Mutating a nanobody against a helical site on a bacterial monooxygenase

How can a binder cover oily side chains while satisfying the polar and charged groups right beside them? That is the problem posed by a helical site on the antibiotic biosynthesis monooxygenase of a Steroidobacteraceae bacterium, where leucines and aromatic rings lie among amides, acids and a histidine.

Target sequence: MYRIVWEYDVRPEQITQFEQVYSSEGLWAQFFRNSADYIGTELFRATGETRRYITLDRWRSRAAYEAFRKTFAADYAHLDEWCERLVEHERTLGVTDDGKD

Starting nanobody: EVQLLESGGGLVQPGGSLRLSCAASGRTYIGGGMGWFRQAPGKGREFVATIVWLTGRTYYGDSVKGRFTISRDNSKNTAYLQMNSLRAEDTAVYYCAAAEEPRLRVVRESDFDYWGQGTQVTVSS

Predicted starting complex, target first:
Amino acid sequence: MYRIVWEYDVRPEQITQFEQVYSSEGLWAQFFRNSADYIGTELFRATGETRRYITLDRWRSRAAYEAFRKTFAADYAHLDEWCERLVEHERTLGVTDDGKD
Amino acid sequence: EVQLLESGGGLVQPGGSLRLSCAASGRTYIGGGMGWFRQAPGKGREFVATIVWLTGRTYYGDSVKGRFTISRDNSKNTAYLQMNSLRAEDTAVYYCAAAEEPRLRVVRESDFDYWGQGTQVTVSS
Repeated sequence: MYRIVWEYDVRPEQITQFEQVYSSEGLWAQFFRNSADYIGTELFRATGETRRYITLDRWRSRAAYEAFRKTFAADYAHLDEWCERLVEHERTLGVTDDGKD
Repeated sequence: EVQLLESGGGLVQPGGSLRLSCAASGRTYIGGGMGWFRQAPGKGREFVATIVWLTGRTYYGDSVKGRFTISRDNSKNTAYLQMNSLRAEDTAVYYCAAAEEPRLRVVRESDFDYWGQGTQVTVSS
């Protein structure tokens, strides 16, 4: 299993839309469901924070994630660019891979 | 700017089939979706079918459900409308449309930012 962890500082006026877009049933999750190897996304709000969020994306393998990125490269870039209006900062905290390949 | 390149119209007998194509040119971002509307002489523009670009979810007008199928090829920025079991009342100019902003639903004429020039479909004996 391949996991990607992101951290976001969300613009205060955009919190409601951010939660809708990044939720487990939001636009990102539904976009990723074009791949049968996408497992899911979890959205967490940091304890004691109103604007700091973490997502955990789960894929069956790194190869599955990379194949999705190749096939949907333009759509991914477009959605990512559009989402910049929701956040002040974003960063990858890291990835984990349980070594299936 | 986005331009929509339409093809596939023509003359067909009742019960026949046609396939329309609509390609977005210029390396465009059509993250909302694509679809077709149609206009017969003397009538207003009618919703035919749309597909949400990022998810592949489809919507159809009541008059075409079960006969028409919309699909997409994301790698070619192209949508297709397969029209089967065509009837005289399907005769119209078919306009491809595209929506730029990402969303989960595109069905209203006002949801679309770009429009093709239209393709004539004529169903006649």

All structures and binding outcomes here are computed, and none is measured. Mutations are always in the nanobody, whose binding loops are CDR1, CDR2 and CDR3. Each variant is built on the running best, initially the starting nanobody, and compared with it.

What follows from G31→A in CDR1 and L54→F in CDR2? G31 has no steady contact, while L54 nestles against target L27, F31, D75 and L79 and hydrogen-bonds to N34 through its backbone. Predicted affinity decreases sharply, and no reliable binding arrangement emerges. The ring may be too bulky for leucine's place, though the alanine could also contribute.

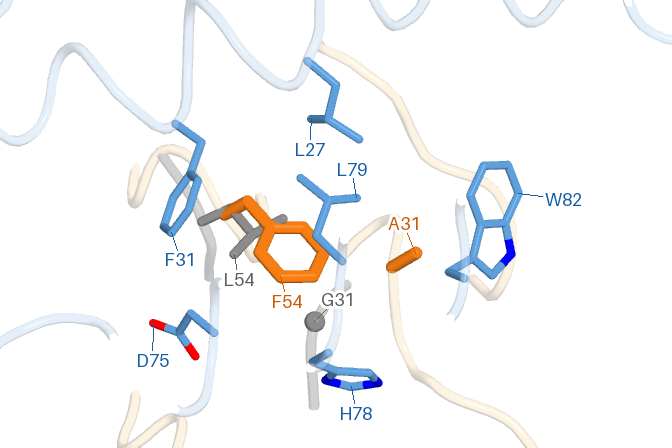
L54→F and G31→A near target L27, F31, D75 and L79, with old side chains gray, new ones orange and target residues blue. These views use one predicted model apiece and draw its polar contacts as dashes; a bond that most other predictions lack is treated as absent in the text.

How do R57→N in CDR2 and R103→K in CDR3 fare? R57 has no steady partner, and R103 grazes target L27. The pair is predicted to be neutral and is not kept. N57 brushes target Q30 and K103 still grazes L27, suggesting that both positions are peripheral.

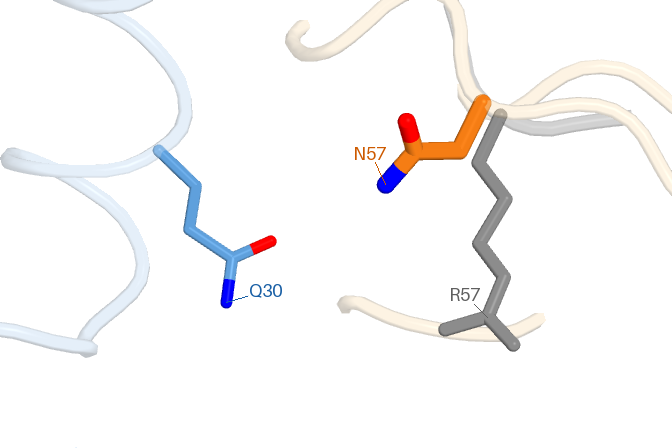
R57→N beside target Q30.

What about G31→S and, in CDR3, V106→I, where neither original residue has a steady contact? Predicted affinity increases, making this the running best. S31 hydrogen-bonds to target H78, while I106 finds no partner. The small hydroxyl is the likelier cause, although the mutations are not tested separately.

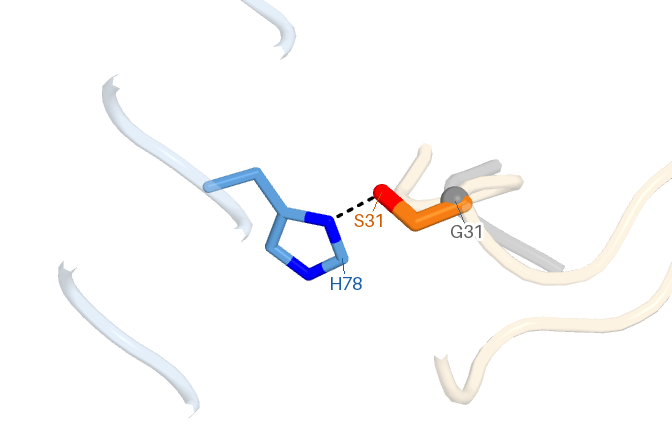
G31→S beside target H78.

Y29 in CDR1 rests against target H78, the partner of S31, so what do Y29→D and S31→N do? The variant is much less likely to bind, by the model, which cannot place it with confidence. Replacing both the ring and the hydroxyl plausibly loosens the hold on that histidine.

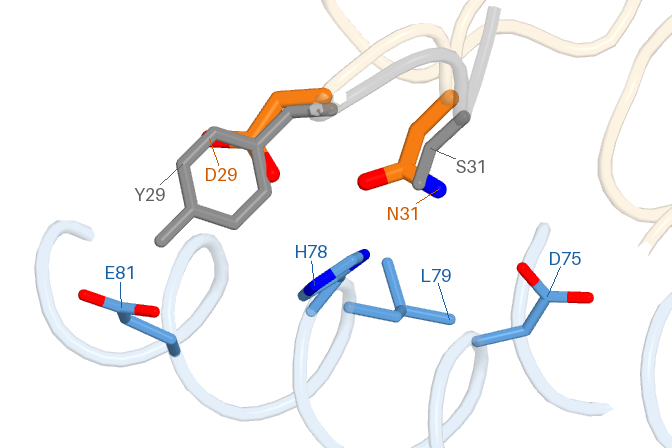
Y29→D and S31→N near target D75, H78, L79 and E81.

What happens with Y29→R and, in CDR3, L104→D? Y29 lies against target H78, and L104 against target L27 and Q30. The pair is predicted to strengthen binding, and both mutations are carried forward. R29 still lies along H78 and adds a salt bridge to target E81, while D104 only skims the leucine's partners. The new charge pair may outweigh the lost packing.

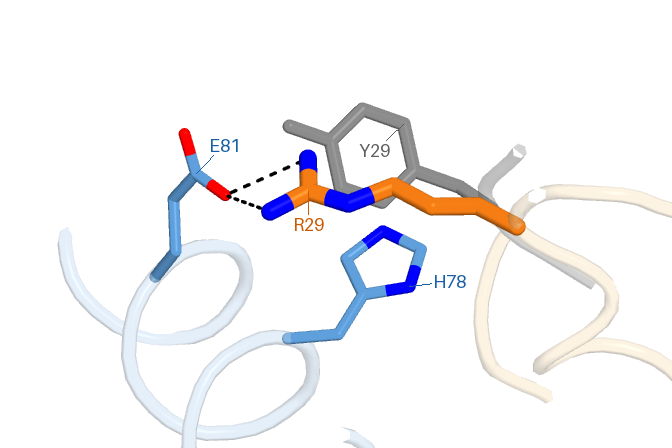
Y29→R with target H78 and E81.

How does the design respond to W53→H in CDR2 and P102→N in CDR3? W53 lightly touches target D75, and P102 sits against target H78, L79 and W82. The change is predicted to be highly deleterious, leaving no convincing complex. A polar amide probably suits that largely hydrophobic patch poorly, but the loss of tryptophan may matter too.

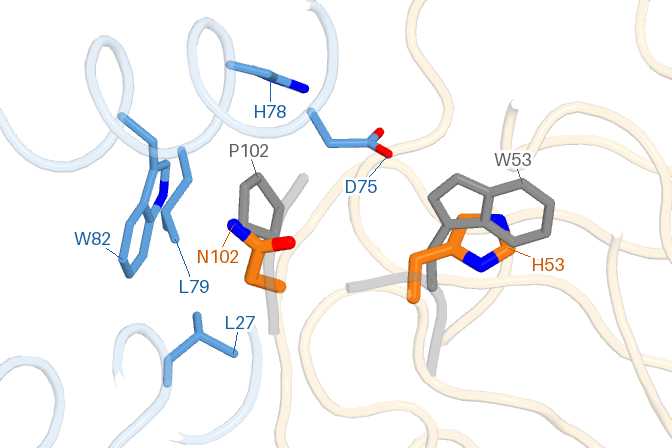
P102→N and W53→H, overlaid on the earlier pose, near target D75, H78, L79 and W82.

What if P102→F, at that same patch, accompanies R29→N, which replaces the partner of target H78 and E81? Predicted affinity decreases steeply, and the nanobody's placement becomes uncertain. Asparagine cannot form the salt bridge, while phenylalanine is larger than proline and does not restrain the backbone as proline does. Either could be responsible.

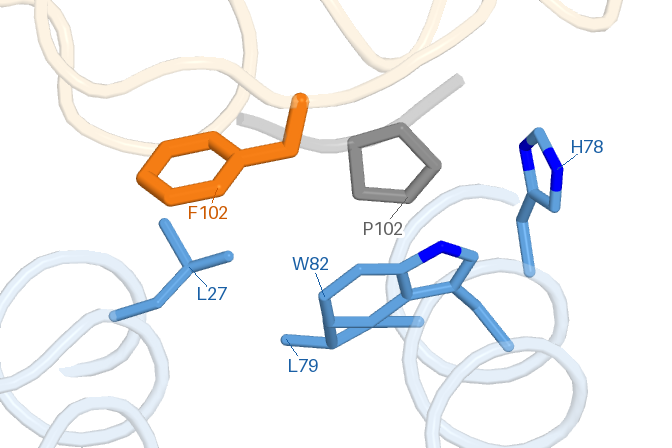
P102→F, overlaid on the earlier pose, near target L27, H78, L79 and W82.

What comes of L54→K with R103→F? L54 sits among target L27, F31, D75 and L79, whereas R103 just reaches L27. The pair is predicted to be very harmful, and no dependable pose results. Burying a charge among oily side chains is the likely cost, even with an aspartate nearby, though the phenylalanine's share is unknown.

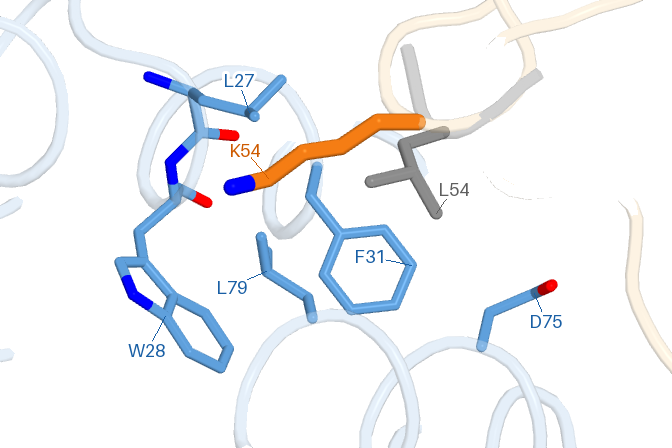
L54→K, overlaid on the earlier pose, among target L27, W28, F31, D75 and L79.

How do S31→E and the CDR3 mutations E100→K and D104→N combine? S31 bonds to and presses against target H78, E100 brushes it, and D104 skims target L27 and Q30. They are predicted to weaken binding greatly. Without a trustworthy structure the cause is unclear, but glutamate may not fit serine's space, and the charge reversal at 100 may add to the trouble.

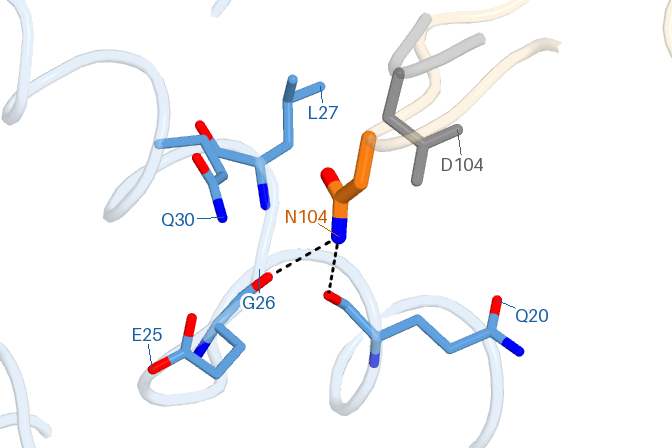
D104→N near target Q20, E25, G26, L27 and Q30.

And S31→Q, W53→E and D104→S together? S31 holds target H78, while W53 lightly touches target D75, and D104 target L27 and Q30. By the model, this variant is far less likely to bind and has no settled position. Glutamine may crowd the histidine, and a glutamate at 53 could repel D75.

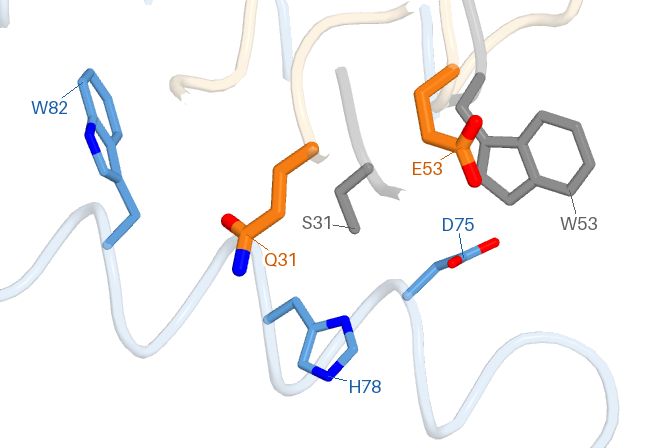
S31→Q and W53→E near target D75, H78 and W82.

What is the effect of R29→D with E100→D? R29 engages target H78 and E81, and E100 grazes H78. Predicted affinity decreases, so the running best stands. D29 lies against H78 and hydrogen-bonds to it, binder W53 gains a hydrogen bond to target D75, and D100 has no steady contact. The added bonds apparently fail to repay the lost salt bridge.

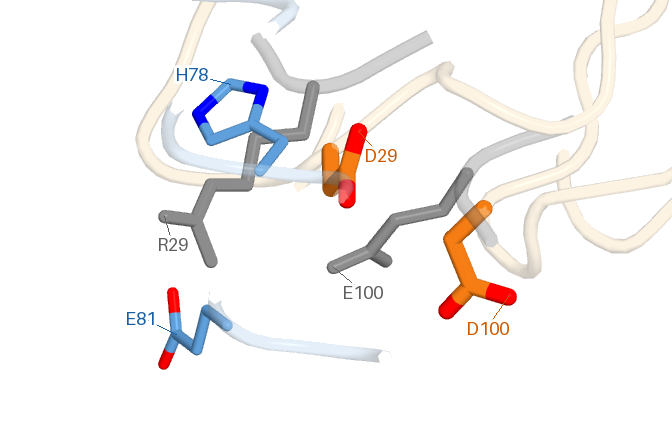
R29→D and E100→D with target H78 and E81.

Where do R103→G, R105→E and V107→P, all in CDR3, lead? Only R103 reaches the target, brushing L27. The trio is predicted to be beneficial and becomes the running best. The new residues add no contacts themselves, yet hydrogen bonds appear from binder R29 to target H78, W53 to target D75 and D104 to target Q30. Altered loop shape or charge may seat the nanobody better, with no single mutation earning the credit.

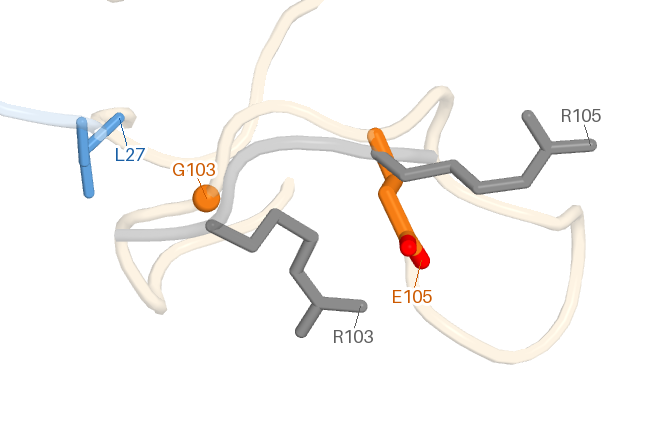
R103→G and R105→E with target L27.

What do E100→T, G103→L and D104→Y bring? E100 grazes target H78, G103 grazes target L27, and D104 hydrogen-bonds to target Q30. A large decrease in predicted affinity follows. T100 and L103 keep only light contacts, and Y104 lies against L27 and Q30 without that bond. Binder R29 shifts to target A74 and a salt bridge with D75, losing its H78 hydrogen bond and E81 bridge. Added bulk in CDR3 may thus disturb CDR1's contacts.

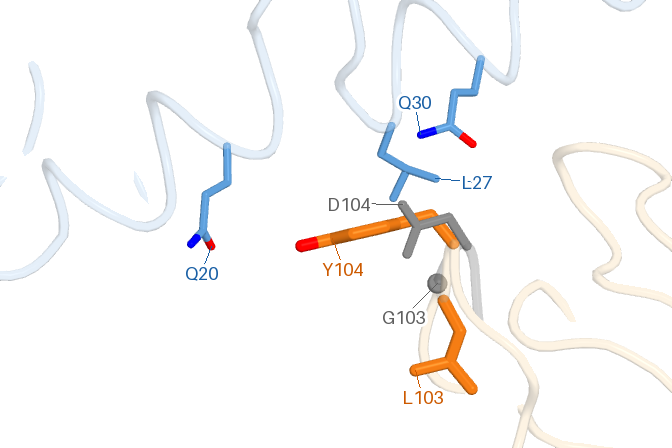
D104→Y and G103→L near target Q20, L27 and Q30.

S31 bonds to target H78, and L54 contacts target L27, F31, D75 and L79, so how do S31→G and L54→V fare? They are predicted to be strongly deleterious, with no credible pose. Glycine gives up the hydroxyl, but the starting design docks with glycine there, which casts suspicion on valine's shorter reach as well.

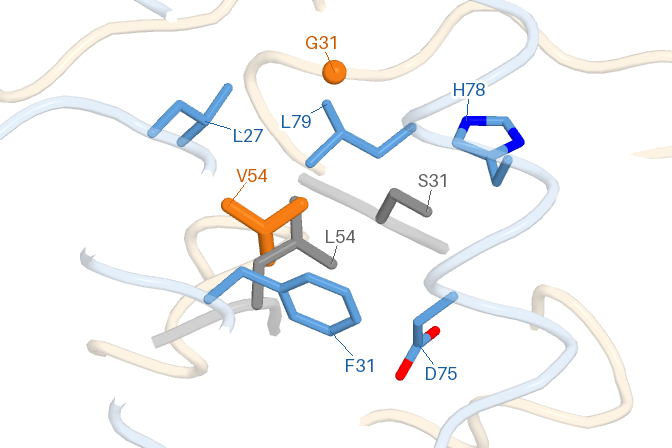
L54→V and S31→G near target L27, F31, D75, H78 and L79.

What results from D104→N with R108→P in CDR3? D104 touches and hydrogen-bonds to target Q30, and R108 has no steady partner. The pair is predicted to be harmless, but brings no gain and is not kept. N104 stays against Q30 without the bond, suggesting that neither this bond nor the negative charge is essential.

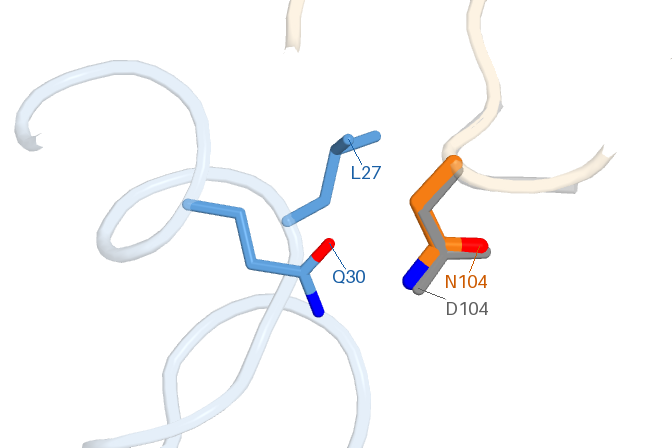
D104→N with target L27 and Q30.

What about two lysines, R29→K and L54→K? R29 holds target H78 and E81, and L54 occupies the patch around target F31. Binding is predicted to weaken severely, and the model finds no reliable placement. Lysine preserves the charge at 29, so the likelier culprit is K54, shared with an earlier variant that fares similarly.

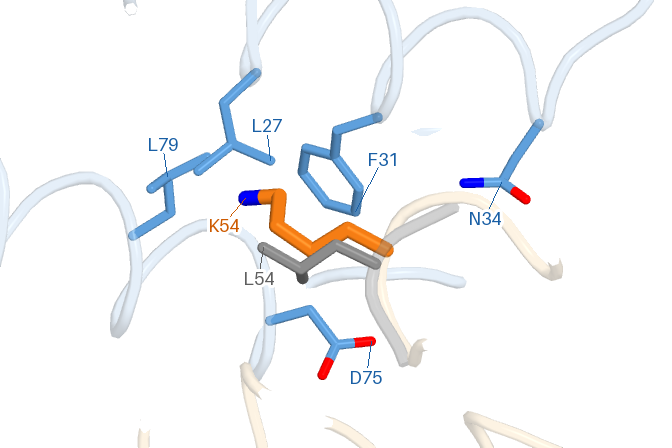
L54→K, overlaid on the earlier pose, among target L27, F31, N34, D75 and L79.

How does R29→S do alongside E101→Y in CDR3? R29 spans target H78 and E81, while E101 just meets target W82. Predicted affinity decreases greatly, with no well-defined complex. Serine lacks the length and charge for the salt bridge, which may explain the result, although the tyrosine's effect cannot be separated.

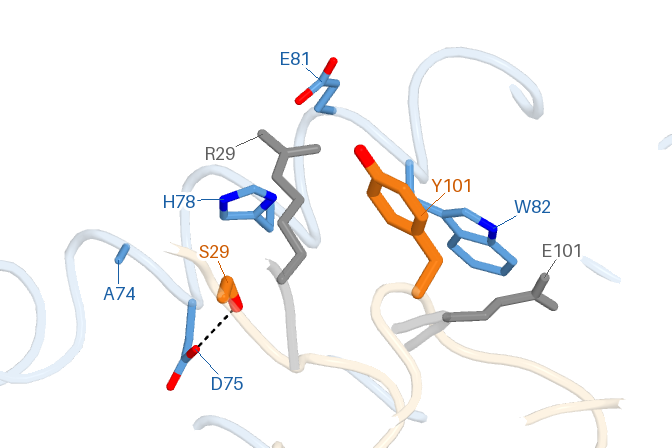
R29→S and E101→Y near target H78, E81 and W82.

What if R29→L replaces that same partner of target H78 and E81, and G103→D replaces a glycine brushing target L27? This is predicted to be very harmful, and the pose is uncertain. Leucine can mimic arginine's hydrocarbon stem but not its charged tip, and aspartate may restrict a turn that glycine allows.

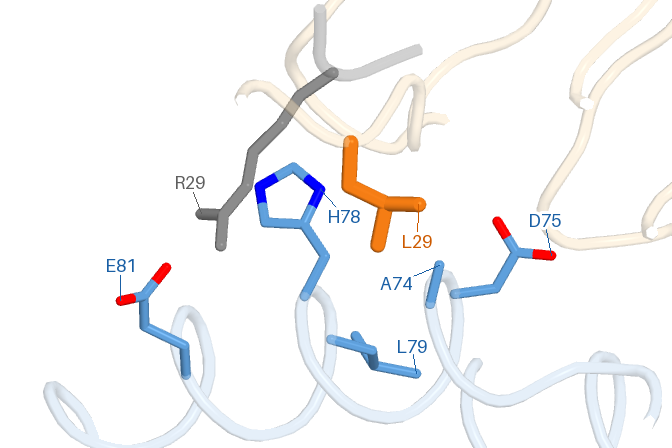
R29→L, overlaid on the earlier pose, near target D75, H78 and E81.

What do L54→I and R57→L produce? L54 fits against target L27, F31, D75 and L79, and R57 has no steady contact. The variant is far less likely to bind, by the model, and cannot be placed reliably. Since position 57 accepts asparagine in an earlier variant, isoleucine's branching next to the backbone is the likelier problem, though L57 is not cleared.

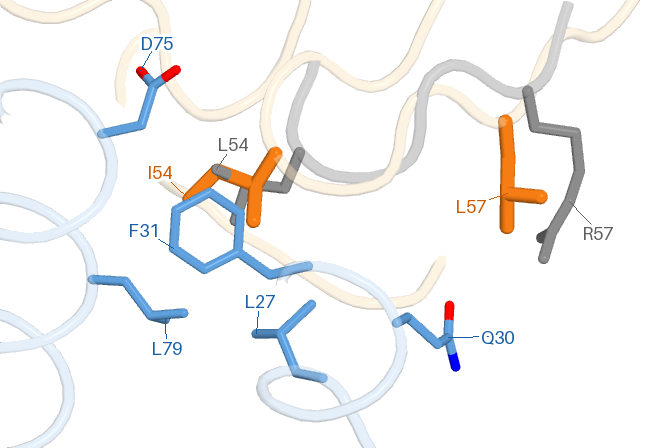
L54→I and R57→L near target L27, Q30, F31, D75 and L79.

The overall best carries Y29→R, G31→S, R103→G, L104→D, R105→E, V106→I and V107→P. Its interface is confidently modelled, and its predicted binding is far better than that of the starting nanobody.

Final sequence: EVQLLESGGGLVQPGGSLRLSCAASGRTRISGGMGWFRQAPGKGREFVATIVWLTGRTYYGDSVKGRFTISRDNSKNTAYLQMNSLRAEDTAVYYCAAAEEPGDEIPRESDFDYWGQGTQVTVSS

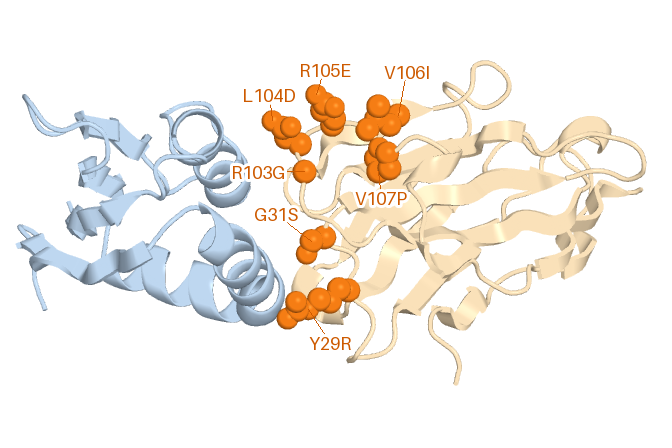
The whole final complex, with the target pale blue, the binder pale orange and side chains that differ from the start as orange spheres.

For this target, the predictions favor compact hydrophobic contacts ringed by polar ones. Binder L54 covers target L27, F31 and L79, and binder P102 meets target H78, L79 and W82. In CDR1, they favor a long, positive arginine at 29 to reach target H78 and E81, and a small serine at 31 to bond to H78. Binder W53 and framework N74 hydrogen-bond to target D75, framework R72 bonds to target N34, and binder T55 rests on target Q30, though the last three binder positions are never varied. Aspartate or asparagine at 104 also suits Q30.

The predictions argue against changing the shape or charge of L54, replacing P102 or W53, enlarging S31, giving up R29, or putting bulky residues at 103 and 104 together. Each warning is an inference from mutations made in combination. The CDR3 positions from 105 to 108, which make no steady contact, appear to leave the most room for change.